Reshaping a nanobody against a Eubacteriales methyltransferase

The starting design is a nanobody that sits across a helix and a neighbouring strand of its target, a methyltransferase from Eubacteriales. Every structure and outcome here is computed with a structural model, so the effects are plausible predictions that have not been measured.

The target sequence, which may be one domain of the protein: MNKLTIEIYLPAVLQRFDVQVPADMKLSQITQLVSEALAQLSGSLYSADTFPILCDQKSGEILNINMTAWDLGLRNGSRLMLI

The starting nanobody: QVQLVESGGGLVQAGDSLRLSCAASGRTSGIAVYAWFRQAPGKEREFVAAISRSGDRSYYADSVRGRFTISKDNAKNTVNLRMNSLKSEDTAIYYCAALVAGPTRNRHRGKLTLYWGQGTQVTVSS

Here is the predicted structure of the unmutated complex.
């Protein structure tokens, strides 16, 4: 299965993460697993207790969580932001 | 660099309980989240449960909440999925997964990779 490497900017800690996930993974699953992982890595500076939202980094558009990464048009190097 | 091996699958009757285990090896210090997924024949792989590396946070899909429990045994370096009140709909291959932080030369740029086990079959007969 094709994999995508996407960049996720986490403004809470001013860090970018290159995240490799299957292209056919739903955004809801990506959002949940990545937000928990980043909470664990950030030493409590970021919390996954709220409803995390992935959006396009440039436009701010909130992405449909029920679509796969590929169907949303995400490709290698896509830049997203996690709030 | 991380290897995940599932065990504990089998054939059970509806209403039974079953316990799956996942042993992690390799560079396990980078694991931030453990998860279980499942895939029934002809269906997409779906999320089941996840637990933080500290063990203090866990999350479940709606279809299994209240019946399944994810836990860690840090002494044995294993993650477990206790499945109670099994239904025929729970029949699937169950995969252990881990989201792992990779090495980086830049403190402001991290890397996360999702690793998968080979899966263990759970069959629930009515």
């Amino acid at each position: 299965m094709n994999k995508l490497t996407i960049e996720i900017y986490l403004p809470a800690v001013l860090q970018r993460f290159d995240v490799q996930v299957p292209a056919d993974m739903k955004l809801s699953q990506i959002t949940q697993l990545v937000s928990e992982a980043l909470a664990q890595l950030s030493g409590s500076l970021y919390s996954a207790d709220t409803f995390p939202i992935l959006c396009d980094q440039k436009s701010g558009e909130i992405l449909n969580i029920n679509m796969t990464a590929w169907d949303l048009g995400l490709r290698n190097g896509s830049r997203l932001m996690l709030i | 660099q991380v290897q995940l091996v599932e065990s504990g699958g089998g054939l059970v009757q509806a209403g039974d309980s079953l316990r799956l285990s996942c042993a992690a090896s390799g560079r396990t210090s980078g694991i931030a989240v453990y998860a279980w997924f499942r895939q029934a024949p002809g269906k997409e792989r779906e999320f089941v449960a996840a637990i933080s590396r500290s063990g203090d946070r866990s999350y479940y899909a709606d279809s299994v909440r209240g019946r399944f429990t994810i836990s860690k045994d840090n002494a044995k370096n294993t993650v477990n999925l206790r499945m109670n009140s099994l239904k025929s709909e729970d029949t699937a291959i169950y995969y252990c997964a881990a989201l792992v932080a990779g090495p980086t030369r830049n403190r402001h740029r991290g890397k996360l990779t999702l690793y998968w086990g080979q899966g263990t079959q759970v069959t629930v007969s009515s």

Numbering runs sequentially along each chain, with no antibody scheme. The binder's CDR3 loop pairs its backbone with target strand residues Arg16, Asp18 and Gln20, while its Leu99, Leu112 and Leu114 cover a hydrophobic patch. CDR1 and CDR2 meet the target helix between Gln32 and Leu41, and the binder's framework adds Phe37 and Phe47. This design is the first reference, meaning the best so far, on which each new design is built.

What does Leu112Tyr/Leu114Val do in CDR3? It is predicted to weaken binding greatly. In the reference, Leu112 lies against target Val19, Ala37 and Leu38, and Leu114 against Pro22 and Met25. With one side chain enlarged and the other shortened, the nanobody has no reliable placement, and this pair alone cannot show which replacement is responsible.

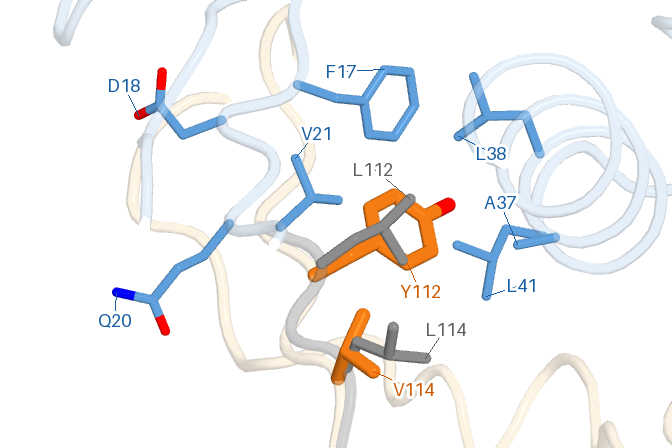
Leu112Tyr/Leu114Val is overlaid on the reference pose near target Gln20, Ala37 and Leu38, with old side chains gray, new ones orange and target residues blue. Dashes in these pictures mark polar contacts in a single prediction; the text goes by what most predictions agree on, which may be fewer bonds.

How does Leu112Tyr fare on its own? Predicted affinity falls steeply. No dependable pose emerges, so this replacement is enough to do the damage. Leucine fits between strand and helix while its backbone hydrogen bonds to target Asp18 and Gln20, and a long aromatic side chain with a polar tip probably cannot occupy the same space.

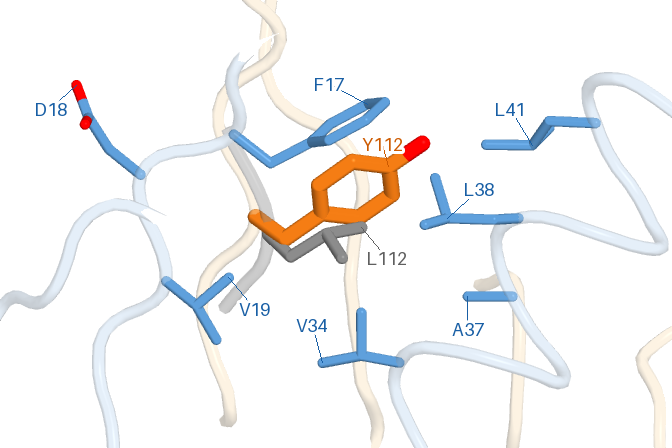
Leu112Tyr is shown among target Val19, Ala37 and Leu38.

What about Leu112Pro? This design is far inferior to the reference by the score, and its position on the target is uncertain. Proline lacks the backbone NH needed to donate a hydrogen bond, and its compact ring has less reach than leucine. It likely compromises both the strand pairing and the hydrophobic fit.

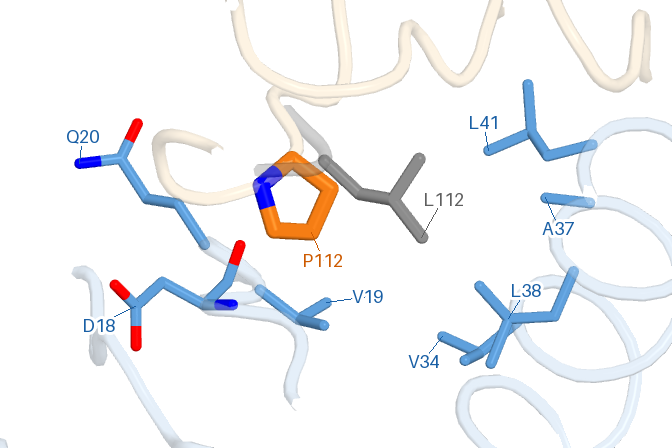
Leu112Pro is laid onto the reference pose beside target Asp18, Val19 and Gln20.

What happens earlier in the loop with His108Gly/Gly110Ile? The modelled interface deteriorates. Ile110 gains contact with target Phe17 and keeps the backbone bond to Asp18, but both positions lose their pairing with Arg16, and Gly108 bonds to target Gln15 instead. Binder Arg107, Phe47 and Leu112 also let go of target Gln15, Gln32 and Leu38, respectively. Together these losses may outweigh the gain, though neither replacement can be singled out.

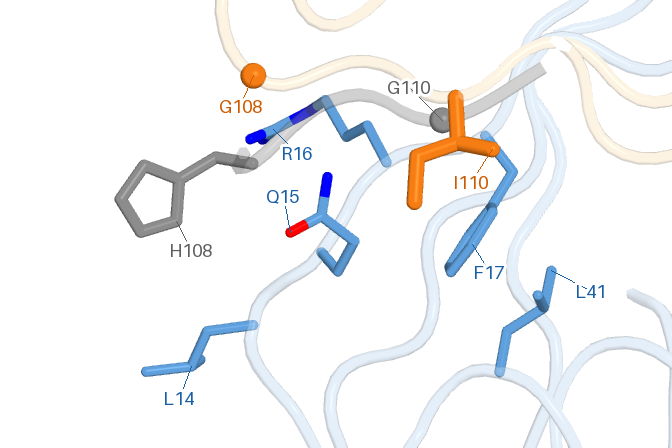
His108Gly/Gly110Ile appears alongside target Gln15, Arg16 and Phe17.

How does CDR2 respond to Arg57Glu/Tyr59Leu? The pair is predicted to impair binding severely. Arg57 forms salt bridges with target Glu36 and Asp49 and a hydrogen bond to the Ala48 backbone, while Tyr59 rests on target Gln32. The new design cannot be placed with confidence. Repulsion between glutamate and the two acidic target residues is a reasonable explanation, but losing the tyrosine ring may matter too.

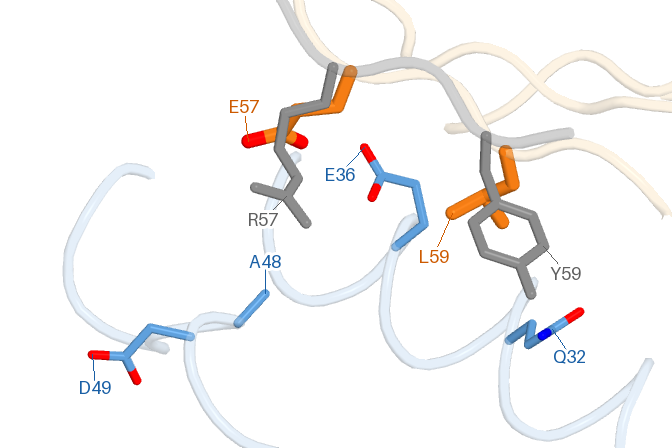
Arg57Glu/Tyr59Leu is drawn with target Gln32, Glu36, Ala48 and Asp49.

What is the effect of Leu114Phe? Predicted affinity rises sharply, and this design becomes the reference. Phenylalanine keeps leucine's contacts with target Pro22 and Met25 and also reaches Val21 and Leu33, suggesting that its broad ring covers hydrophobic surface that leucine leaves open. Elsewhere, binder Ser54 gains a backbone hydrogen bond to target Gln40, while binder Phe47 loses touch with target Gln32.

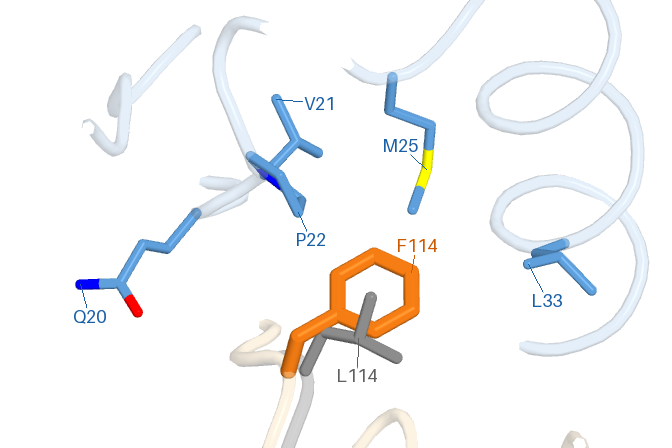
Leu114Phe is shown with target Val21, Pro22, Met25 and Leu33.

With Phe114 in place, what does Val33Phe/Tyr59Leu do? The modelled interface deteriorates badly. In the reference, Val33 sits against target Glu36 and Ala37, and Tyr59 touches Gln32 and hydrogen bonds to Glu36. There is no trustworthy new pose to inspect. Phenylalanine may crowd the helix, and leucine cannot supply tyrosine's hydrogen bond, so either could contribute.

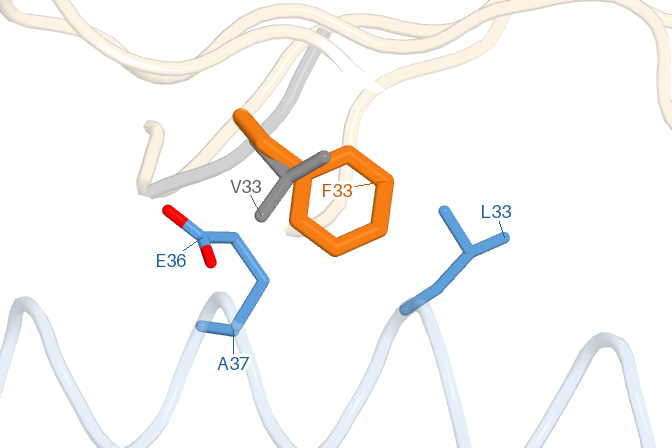
The Val33Phe replacement is shown beside target Leu33, Glu36 and Ala37.

Does Arg107Ile/Gly110Arg shift the balance? Predicted affinity is essentially unchanged, so the reference stays. Ile107 retains the backbone bond to target Gln15, and Arg110 retains those to Arg16 and Asp18 while adding contact with Phe17. These positions work mainly through their backbone here, which may explain why such different side chains are tolerated.

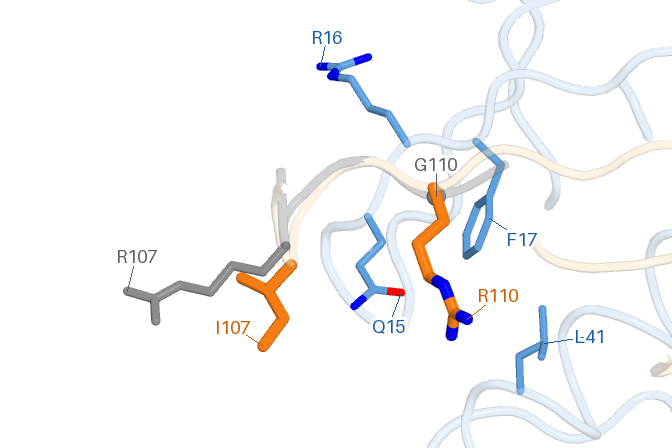
Arg107Ile/Gly110Arg is pictured near target Gln15, Arg16 and Phe17.

What comes of Lys111Arg? The design is about level with the reference by the score and is not kept. Both lysine and arginine only graze target Phe17 and Asp18, so exchanging one positive side chain for another changes little. Binder Arg109 loses its packing against target Arg16 at no evident cost.

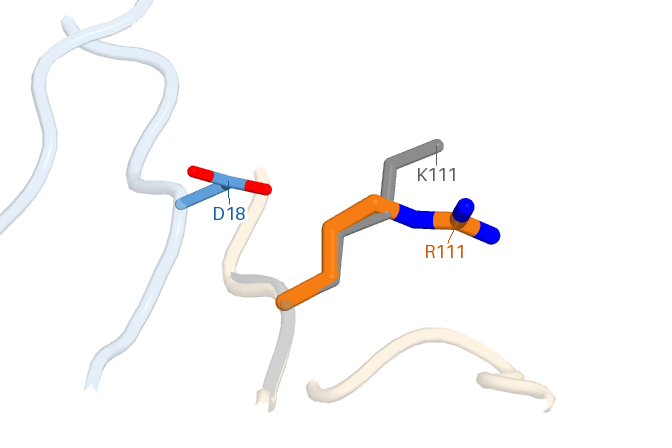
Lys111Arg is shown next to target Asp18.

How does Leu112Arg compare with the reference? It is predicted to weaken binding drastically, and no convincing pose is found. Arginine would bring a long, charged side chain into leucine's place among target Val19, Ala37 and Leu38. Burying a charge among nonpolar groups is costly, which probably adds to a mismatch in shape.

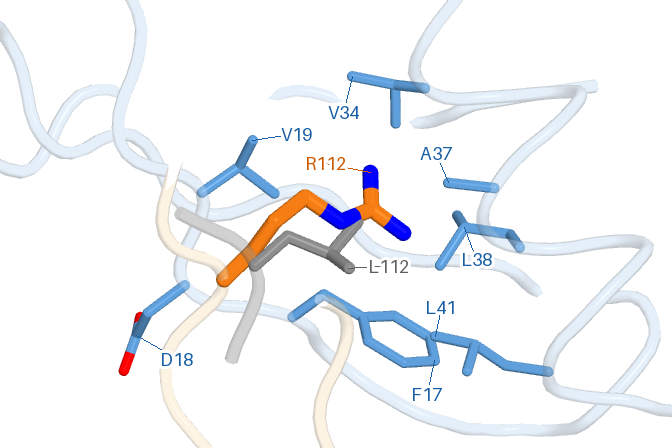
Leu112Arg is superimposed on the reference pose near target Val19, Ala37 and Leu38.

What does Lys111Met change? Predicted binding holds about steady, and lysine stays. Methionine skims target Phe17 and Asp18 just as lysine does, and binder Arg109 again stops packing against target Arg16. Despite the nearby aspartate, the positive charge at binder position 111 appears to contribute little.

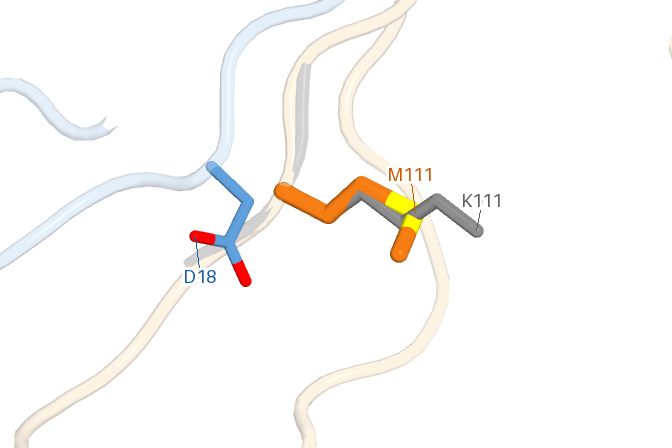
Lys111Met is drawn beside target Asp18.

What follows from Arg57Gly? Predicted affinity falls. In the current reference, Arg57 lies against target Glu36 and forms a salt bridge with it, whereas glycine makes no lasting contact. Binder Ser54 picks up another hydrogen bond to target Gln40, apparently too little to compensate. This single replacement supports a useful role for the arginine, although glycine may also loosen the loop.

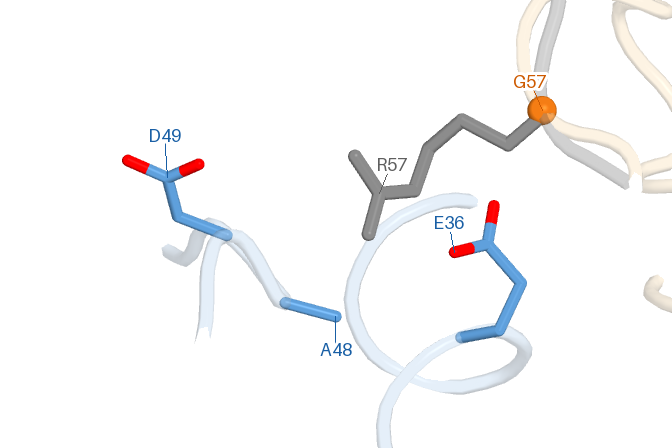
Arg57Gly appears with target Glu36, Ala48 and Asp49.

How does Ala32Leu/Ser52Gly play out across CDR1 and CDR2? It is predicted to strengthen binding, and both replacements join Phe114 in the reference. Leu32 keeps alanine's contacts with target Ala37 and Leu41 and extends to Gln40, while Gly52 largely gives up serine's contacts with Glu36 and Gln40. Binder Arg53 now leans on target Gln40 and binder Ser54 adds a hydrogen bond to it, although binder Ala101 and Leu112 lose target Leu41 and Ala37, respectively. A closer fit around Gln40 may explain the gain, which belongs to the pair.

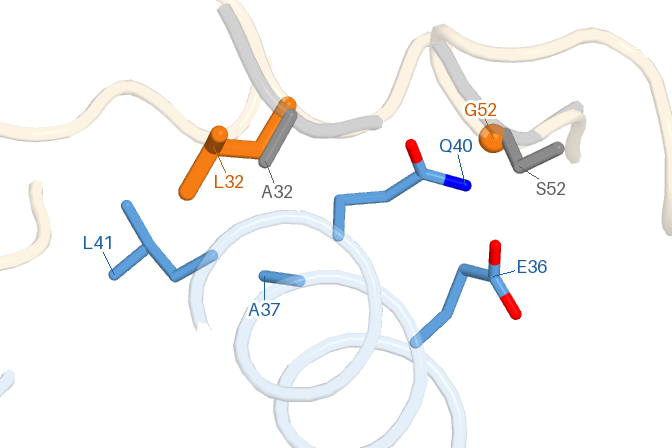
Ala32Leu/Ser52Gly is shown with target Glu36, Ala37, Gln40 and Leu41.

Where does His108Ser leave the design? The modelled interface is neither better nor worse, so histidine remains. Serine makes the same backbone pairing with target Arg16, which suggests that the histidine ring itself is dispensable.

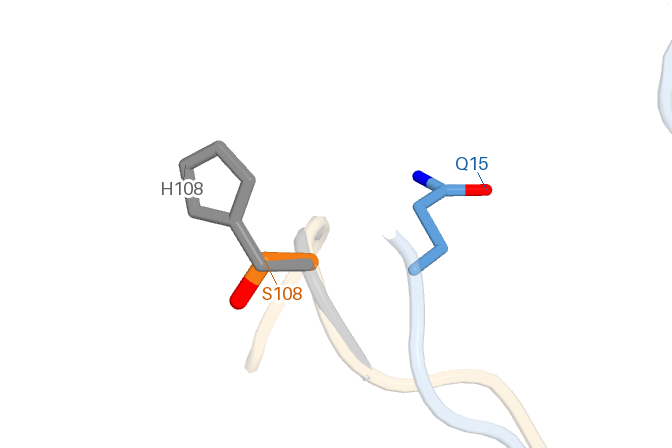
His108Ser is pictured near target Gln15.

What does Leu32His/Val33Ala do to CDR1? The design is far inferior by the score. His32 still touches target Ala37, Gln40 and Leu41 and even hydrogen bonds to Gln40, while Ala33 trades target Glu36 and Ala37 for Leu33. Binder Arg53 loses its bond to the Gln40 backbone, and binder Phe37 moves from target Met25 and Leu33 to Pro22. These scattered changes suggest that a more polar residue beside a smaller one seats the nanobody less well.

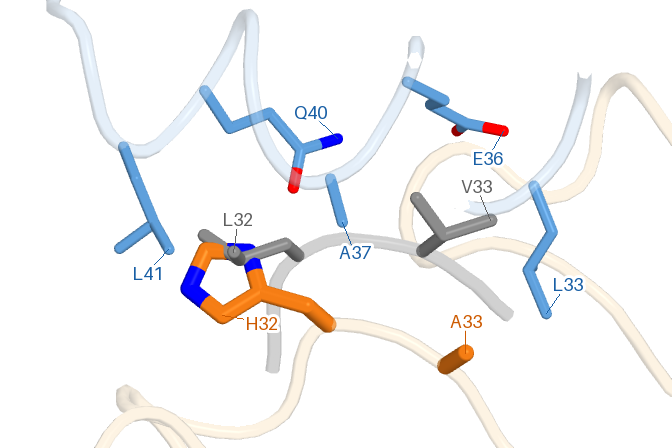
Leu32His/Val33Ala is drawn with target Leu33, Glu36, Ala37, Gln40 and Leu41.

What happens in CDR3 with Leu99Tyr/Gly110Pro? The pair is predicted to improve binding and enters the reference. Tyr99 preserves leucine's contacts with target Leu33, Val34 and Ala37, adds Val19, and hydrogen bonds to the Gln20 backbone. Pro110 rests on target Phe17 and keeps the backbone bond to Asp18 while giving up the one to Arg16. Among other shifts, binder Arg107 loses its bond to target Gln15 and Phe114 its contact with Val21. Tyrosine may bridge helix and strand while proline stiffens the loop, but their contributions are not separated.

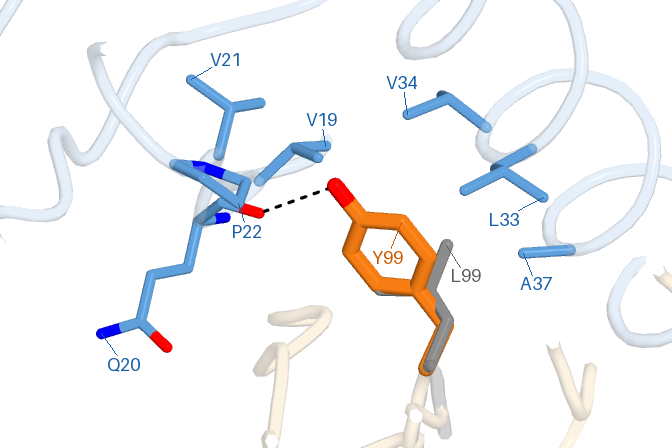
The Leu99Tyr replacement is shown among target Val19, Gln20, Leu33, Val34 and Ala37.

The best design overall carries Ala32Leu/Ser52Gly/Leu99Tyr/Gly110Pro/Leu114Phe. Its predicted binding is much stronger than that of the start, and its interface is modelled with confidence.

Its sequence: QVQLVESGGGLVQAGDSLRLSCAASGRTSGILVYAWFRQAPGKEREFVAAIGRSGDRSYYADSVRGRFTISKDNAKNTVNLRMNSLKSEDTAIYYCAAYVAGPTRNRHRPKLTFYWGQGTQVTVSS

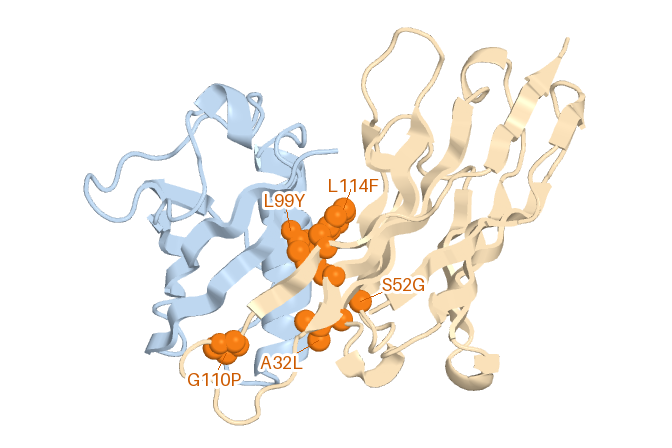
The whole final complex has the target in pale blue and the binder in pale orange, with side chains that differ from the start as orange spheres.

The predictions favor a binder that covers the hydrophobic surface between the target's strand and helix while pairing its backbone with target Asp18 and Gln20. At binder position 112 that means leucine, since tyrosine, proline and arginine each sharply lower predicted affinity. Phenylalanine at 114, over target Pro22 and Met25, is the clearest single gain, and Tyr99 with Pro110 is favored as a pair. Binder positions 107, 108 and 111 accept some other side chains without benefit.

Along the helix, the predictions favor aliphatic Leu32 and Val33 in the binder, accompanied by Gly52, with Arg53 and Ser54 hydrogen bonding to target Gln40. Target Glu36 is best met by the binder's positive Arg57 and the hydroxyl of Tyr59. They argue against removing that arginine, against His108Gly/Gly110Ile, and against the tested pairs that resize Val33 or replace Tyr59 with leucine.